Biochemist: The site on the transcriptional regulator SarZ mixes greasy helical surfaces with charged side chains. A minibinder has to cover the former without stranding the latter away from water or a partner.

The target: MNLFDLTGYLVNRTDVKITNYFSKCLKPYQITPEQWAIICVLDEKKMTQKELSSSIDRNQTTVVRMVNLLEKKCIVSKEYNADDKRSHFIKLTKKGQQLQSELIPVVLDAHRRVTEGLSEEDLKQIQFYLNKLYQNVNKHLF

The starting binder: MKKLTSEERIEATAKRFHRKLLRLAEEELAKGTPESKKEGERILEDAPRFYYFLYIFLFLFSLSQ

Predicted complex (target, then binder):
């Protein structure tokens, strides 16, 4: 934790608040914001657990746990990978695709509240600045 | 074959959802009721802002626990 870096503190605090708000909005559907992120990334595709781990920048142990929870809810399924028996493809089920569609208006309404007073250009600038910070850090971690 | 960076995967996801929202808006407008027209227009207004918001949301998610 870096209390002397106001920018980094604000980014982290904002992320926590947005995530908590989305958790509240998603609670009636029994989906966490993390599970929603997985549903978004998978969409109409199939991915290995390694590919999914890379896409959401989480270690495979965490991804395996999240995928298993979604599988128990029949939101995702595992499929044999004929090219590599040690890995499975993960995809949304029909139930998972229907849930994704059902959640679209919920997530749109939530985003409107979170982005109230911000234009499209404001959001584009936020994206640009976040990417710049991320790229600067990545350069120095390697 | 080609491995995408995290940023490229987030961008691809946001673009795919943007196209999905545009298709949903077309479907709503095609229904022809006043309620569906209003919803279709609302989705069209949301789509470009939601693209950047979804990108930002997924980006921050990838940085946090």
């Amino acid at each position: 934790m870096n209390l002397f870096d106001l920018t980094g503190y604000l980014v982290n605090r904002t992320d926590v608040k947005i995530t908590n708000y989305f958790s509240k909005c998603l609670k009636p559907y029994q989906i966490t914001p993390e599970q929603w992120a997985i549903i978004c990334v998978l969409d109409e595709k199939k991915m290995t657990q390694k590919e999914l781990s890379s896409s959401i920048d989480r270690n495979q142990t965490t991804v395996v746990r999240m995928v298993n929870l979604l599988e128990k809810k029949c939101i995702v399924s595992k499929e044999y990978n004929a090219d590599d028996k040690r890995s499975h493809f993960i995809k949304l089920t029909k139930k998972g695709q229907q849930l994704q569609s059902e959640l679209i208006p919920v997530v749109l309404d939530a985003h409107r509240r979170v982005t109230e007073g911000l234009s499209e250009e404001d959001l584009k600038q936020i994206q640009f600045y976040l990417n710049k910070l991320y790229q600067n850090v990545n350069k120095h971690l390697f | 074959m080609k491995k995408l960076t995290s940023e490229e995967r987030i961008e691809a996801t946001a673009k795919r959802f943007h196209r999905k929202l545009l298709r949903l808006a077309e479907e709503e407008l095609a229904k022809g009721t006043p309620e569906s027209k209003k919803e279709g227009e609302r989705i069209l207004e949301d789509a470009p802002r939601f693209y950047y918001f979804l990108y930002i949301f997924l980006f921050l998610f990838s940085l946090s626990q």

Structural biologist: Every structure, contact and binding effect we discuss is a computational prediction rather than a measurement. Each trial makes swaps in the binder and is compared with the running best, initially this starting design.

Biochemist: Tell me if K20L+R49E compromises predicted binding.

Structural biologist: It does. Binder Lys20 forms salt bridges with target Asp43 and Glu44, which leucine cannot keep. Glu49 stays against target Glu120, putting an acid beside an acid. Either swap could be responsible.

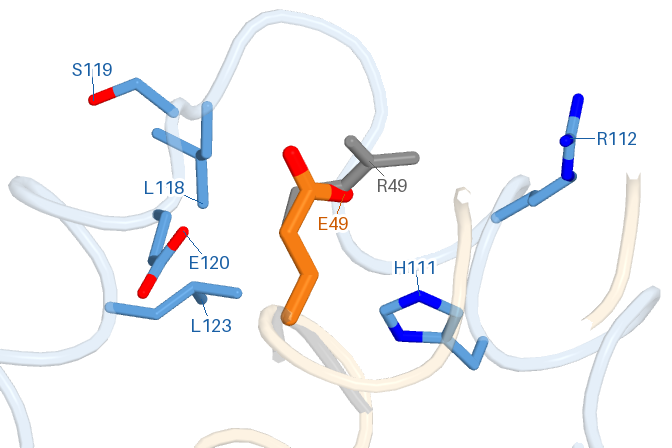
R49E near target His111, Glu120 and Leu123, with the old side chain gray, the new one orange and target residues blue. Each close-up shows one of several predicted models, with close polar atoms joined by dashes; a bond that most other predictions lack is treated as absent in the text.

Biochemist: Is predicted binding worse or better with R49A?

Structural biologist: Much worse. Binder Arg49 lies against target Glu120, whereas alanine only grazes target His111 and Leu123. I infer that arginine's reach and positive charge suit this spot.

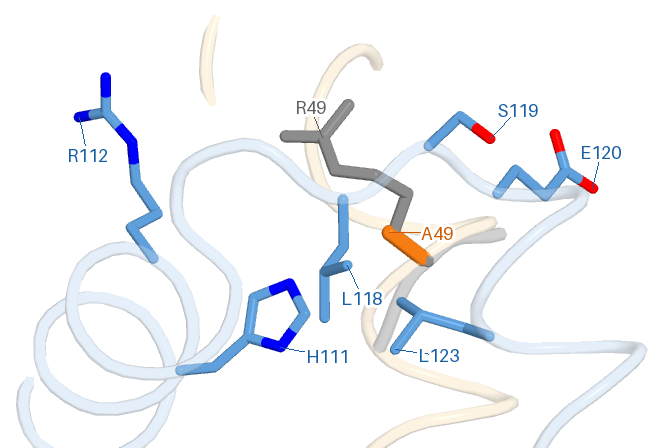
R49A with target His111, Glu120 and Leu123.

Biochemist: Is R9K+Q65N expected to strengthen or weaken binding?

Structural biologist: To weaken it. Binder Arg9 touches target Ser54 and Ser55, while lysine keeps only Ser55. Binder residue 65 just brushes target Arg58 either way. Arginine's broader tip may matter, though the swaps are not separated.

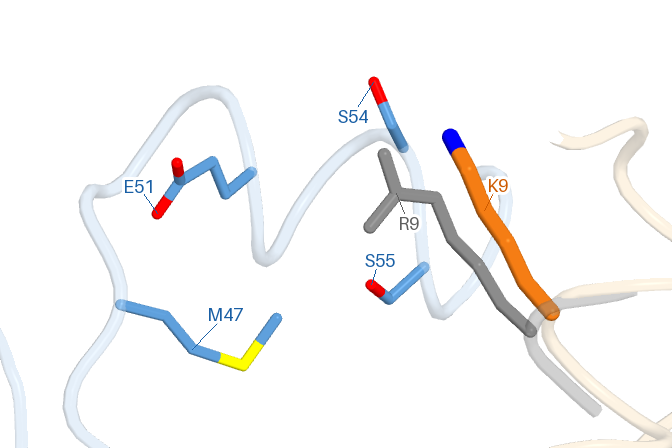
R9K with target Glu51, Ser54 and Ser55.

Biochemist: Verdict on L21R+F50Y?

Structural biologist: Severely detrimental in the prediction, with no reliable placement for the binder. Its Leu21 and Phe50 normally share target Leu108, and Phe50 also meets Val107 and His111. Adding a charge and a hydroxyl to this greasy patch is plausibly costly.

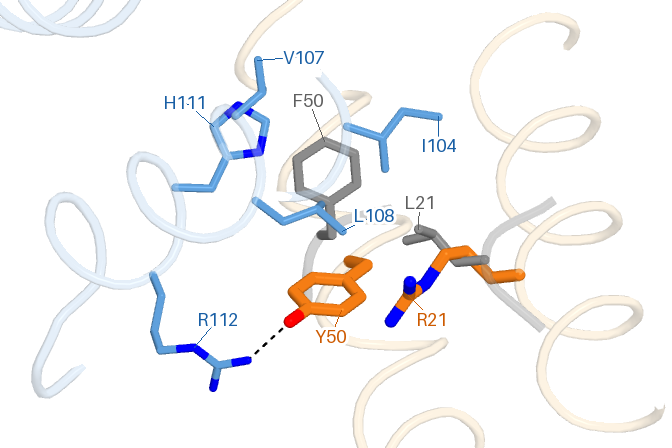
L21R+F50Y with target Ile104, Val107, Leu108 and His111.

Biochemist: Does E7R+L58V compromise modelled binding?

Structural biologist: Yes. Binder residue 7 trades contact with target Tyr134 for a hydrogen bond to Asn131, and the shorter Val58 loses leucine's contact with target Ala37. The new bond apparently cannot offset the losses.

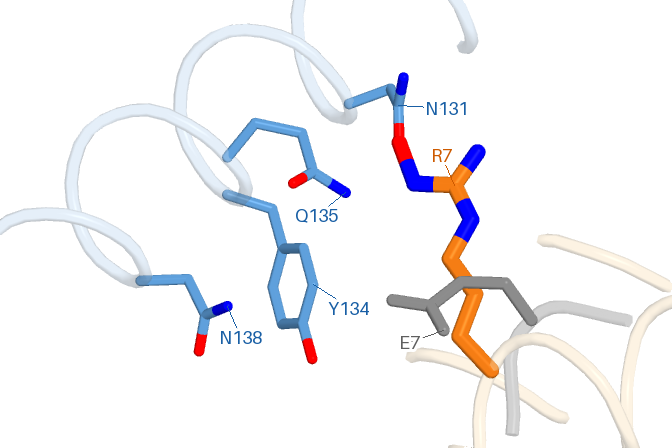
E7R with target Asn131 and Tyr134.

Biochemist: With F61D, is predicted binding worse or better?

Structural biologist: Worse. Binder Phe61 covers target Glu34, Ala37, Ile56 and Arg58. Aspartate gives up that coverage for a salt bridge to Arg58. A short acid near Glu34 is probably a poor match.

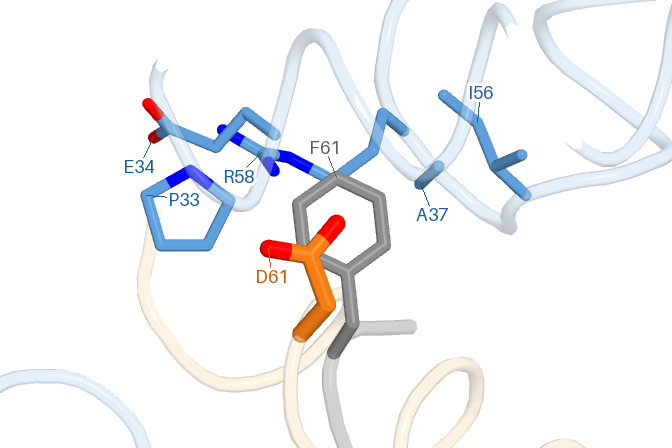
F61D with target Glu34, Ala37, Ile56 and Arg58.

Biochemist: Should D46E+F61Y strengthen or weaken binding?

Structural biologist: It is predicted to weaken it greatly. Yet binder Glu46 keeps the salt bridge to target Arg112 and gains a hydrogen bond to His111, while binder Tyr61 keeps phenylalanine's partners. Binder Lys20 exchanges target Glu44 for Gln100, but the contacts don't explain so large a drop.

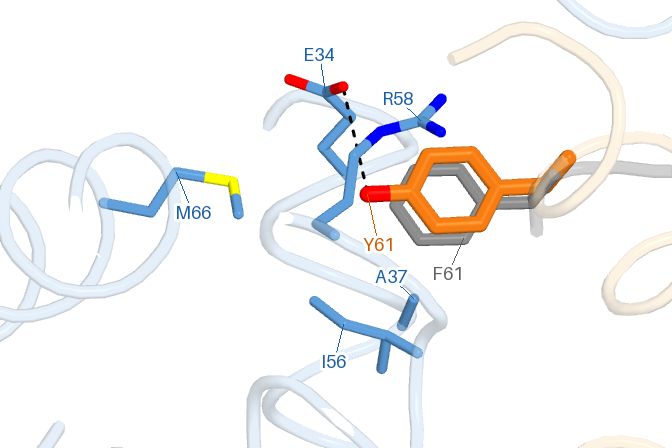
F61Y with target Glu34, Ala37, Ile56 and Arg58.

Biochemist: Your verdict on T13W?

Structural biologist: Detrimental to predicted binding. Binder Thr13 sits against target Cys40 and Val41, and tryptophan keeps only Val41. Binder Arg16 and Lys20 also lose their respective salt bridges to target Asp43 and Glu44, suggesting that the bulky ring disturbs its neighbours.

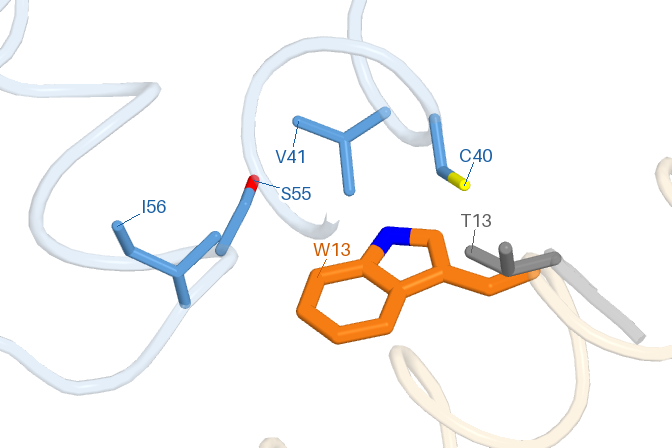
T13W with target Cys40 and Val41.

Biochemist: Tell me if F57W+F61R compromises computed binding.

Structural biologist: It doesn't; it strengthens it, and this becomes the running best. Binder Trp57 keeps phenylalanine's contacts with target Phe22 and Trp36, adds Ile18, Pro33 and Ala37, and hydrogen-bonds to Thr19. Binder Arg61 trades the ring's coverage for salt bridges to target Asp15 and Glu34 and a hydrogen bond to Thr19. A better-filled pocket and paired acids could both contribute.

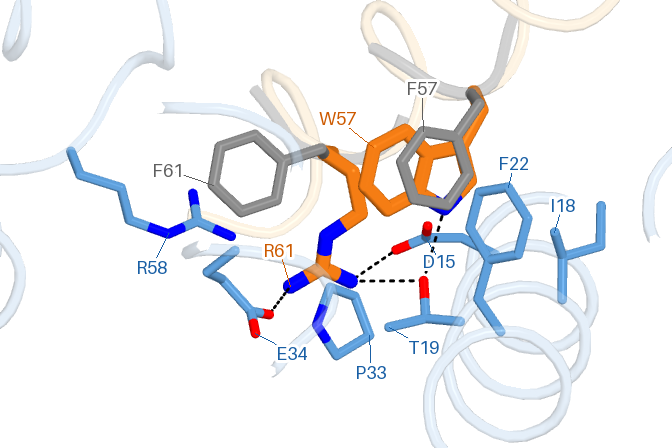
F57W+F61R with target Asp15, Thr19, Phe22 and Glu34.

Biochemist: Is modelled binding worse or better with R49Q+Y51L?

Structural biologist: Far worse, and the binder has no dependable position. In the running best, its Arg49 hydrogen-bonds to target Thr115 and the Leu118 backbone, while its Tyr51 hardly reaches target Gln127. I suspect the arginine's loss, but this pair cannot establish that.

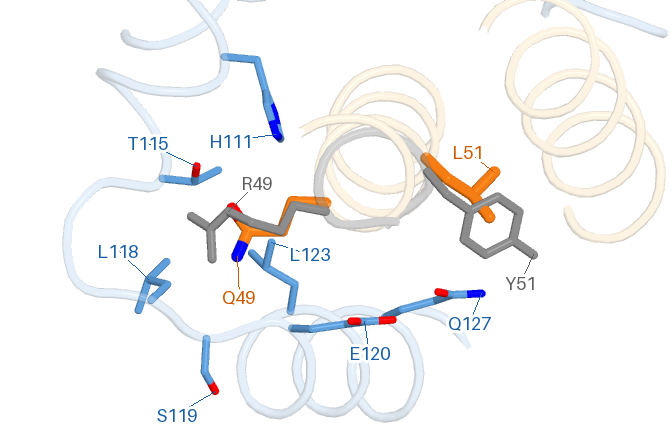
R49Q+Y51L with target Thr115, Leu118, Glu120 and Gln127.

Biochemist: Is L54R predicted to strengthen or weaken binding?

Structural biologist: To weaken it. Binder Leu54 rests against target Trp36. Arginine meets Cys40 instead, and binder Trp57 loses Trp36 too. A charge probably disrupts this hydrophobic cluster.

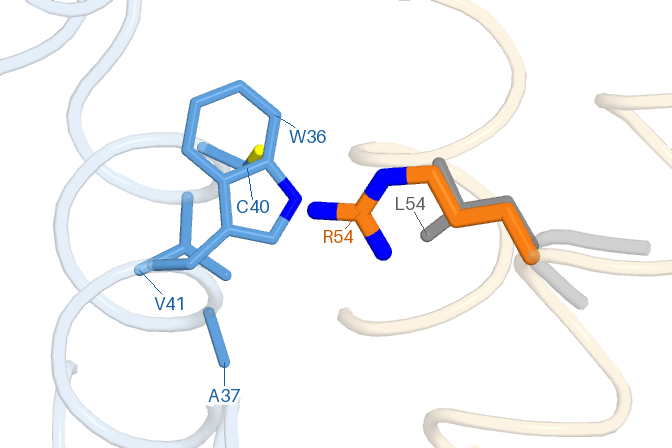
L54R with target Trp36 and Cys40.

Biochemist: Verdict on F50M?

Structural biologist: Neutral in the prediction, so the running best stays. Methionine keeps target Leu108 and His111 while giving up Trp36 and Val107. A flexible nonpolar chain seems able to stand in for the ring.

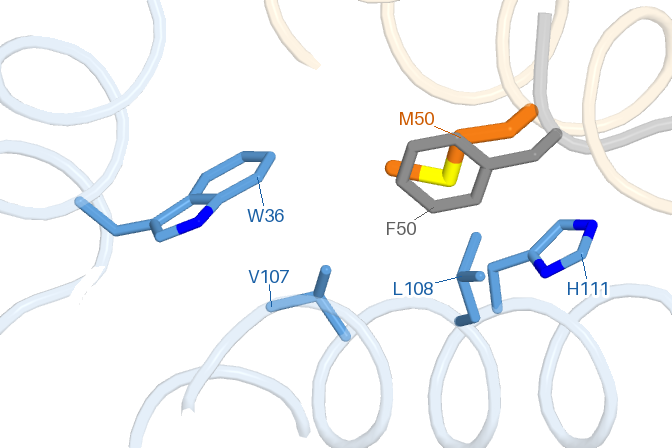
F50M with target Trp36, Val107, Leu108 and His111.

Biochemist: Does L24M compromise predicted binding?

Structural biologist: Yes. Both side chains touch target Ile104. Elsewhere, binder Asp46 loses target Leu108 and binder Leu54 loses target Trp36. That hints at a shifted fit, but the local contact offers no explanation.

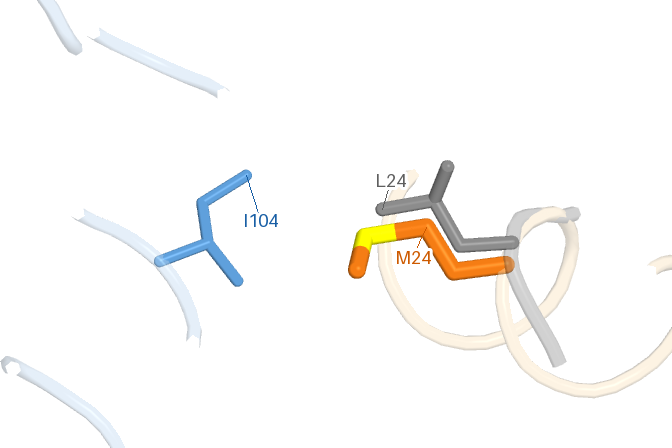
L24M with target Ile104.

Biochemist: Is computed binding worse or better with F59L?

Structural biologist: Better, and the swap is carried forward. Leucine meets the same target residues as phenylalanine: Leu130, Asn131 and Tyr134. Binder Ser6 gains a hydrogen bond to that tyrosine, while binder Phe17 loses target Ile104. Perhaps the smaller side chain lets the helices settle more comfortably.

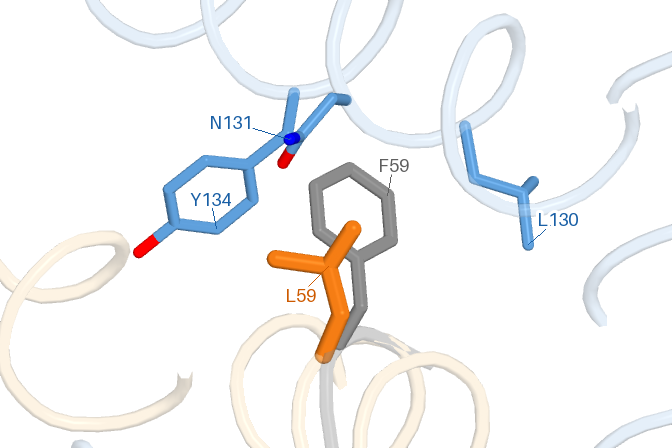
F59L with target Leu130, Asn131 and Tyr134.

Biochemist: Is E7F+Y55L expected to strengthen or weaken binding?

Structural biologist: To strengthen it, giving a new running best. Binder Phe7 keeps glutamate's contact with target Tyr134 and adds Asn131. Binder Leu55 keeps target Gln127 but gives up tyrosine's hydrogen bond to Asn131. Binder Ser6 leaves Tyr134 and, along with binder Arg9, hydrogen-bonds to target Ser54. The new ring may cover surface that the old one vacates, though neither swap earns the credit alone.

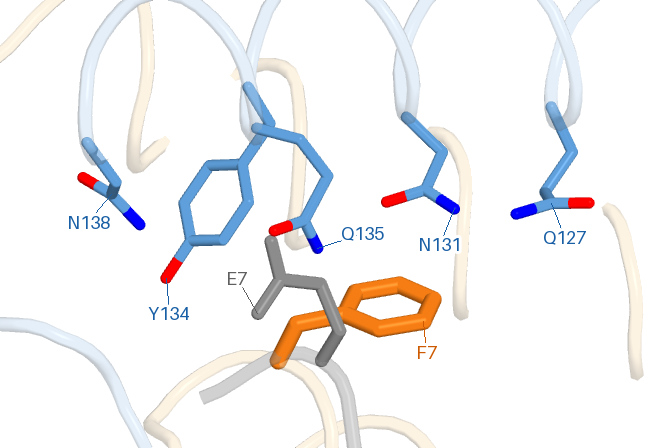
E7F with target Gln127, Asn131 and Tyr134.

Biochemist: What is the verdict on F17M+R23K?

Structural biologist: Detrimental, as modelled. Binder Phe17 spans target Trp36, Cys40 and Ile104, whereas methionine keeps only Cys40. Binder Lys23 fails to hold arginine's salt bridge with target Glu44. Either loss could account for it.

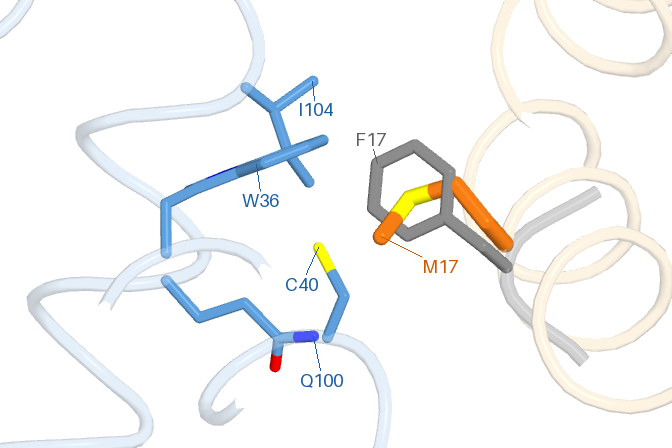
F17M with target Trp36, Cys40 and Ile104.

Biochemist: Tell me if T13A compromises predicted binding.

Structural biologist: No, it is about unchanged, and the running best keeps threonine. Alanine retains target Val41 and loses Cys40, just as tryptophan does. That points to bulk as tryptophan's likely problem.

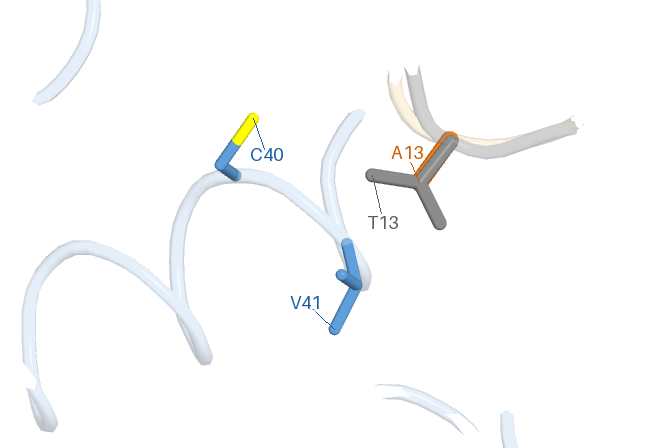
T13A with target Cys40 and Val41.

Biochemist: Is predicted binding worse or better with R49Q alone?

Structural biologist: Worse. Glutamine still touches target Glu120 and Leu123 but lacks arginine's hydrogen bonds to Thr115 and the Leu118 backbone. Those bonds and the charge probably matter. The drop is smaller than with Y51L included, so that swap may also be costly.

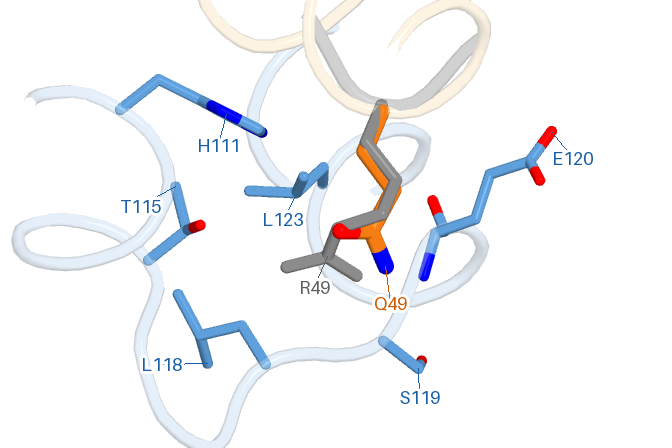
R49Q with target Thr115, Leu118, Glu120 and Leu123.

Biochemist: Should L60M strengthen or weaken binding?

Structural biologist: Neither; predicted binding stays about the same, and leucine remains. Methionine keeps target Val11, Asp15 and Leu130 and adds Thr14, with no evident benefit.

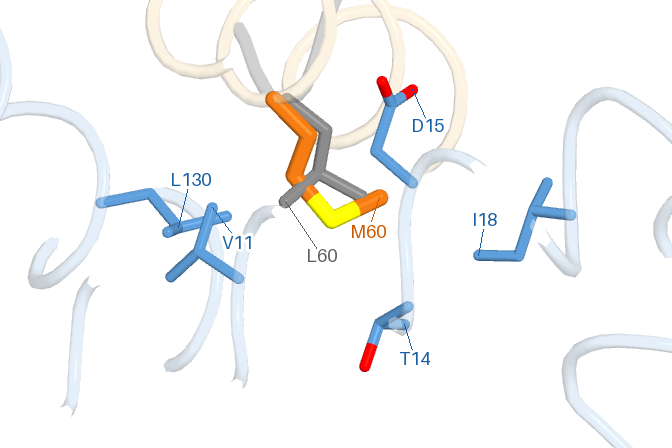
L60M with target Val11, Thr14, Asp15 and Leu130.

Biochemist: Which design is best overall?

Structural biologist: The one carrying E7F+Y55L+F57W+F59L+F61R. It is predicted to bind far better than the start, with a confidently modelled interface.

Its sequence: MKKLTSFERIEATAKRFHRKLLRLAEEELAKGTPESKKEGERILEDAPRFYYFLLIWLLLRSLSQ

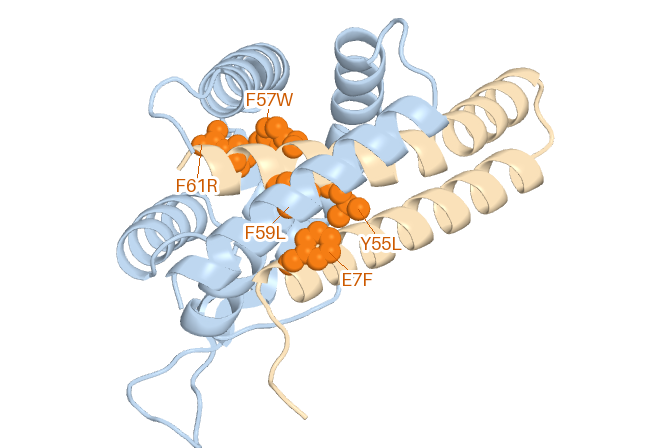
The final complex, with the target pale blue, the binder pale orange and side chains that differ from the start as orange spheres.

Biochemist: So what does this target want from a binder?

Structural biologist: The predictions favor a hydrophobic core with matched charges around it. Binder Phe17, Leu54 and Trp57 gather around target Trp36, while binder Leu21, Leu24 and Phe50 cover the target's Ile104 to Leu108 stretch. Along the target helix bearing Gln127 and Tyr134, they favor binder Leu59, plus Phe7 and Leu55 as a pair. Methionine is tolerated at binder positions 50 and 60, and alanine at 13.

Among polar contacts, they favor binder Arg49 reaching target Thr115 and Leu118, and binder Arg61, introduced together with Trp57, pairing with target Asp15 and Glu34. The best design also sets binder Lys20 and Arg23 against target Asp43 and Glu44, and binder Asp46 against target Arg112.

They argue against replacing the binder's Arg49, or giving it a bulky ring at 13, methionine at 24, a charge at 54 or a short acid at 61. Making binder positions 21 and 50 more polar together also fares badly.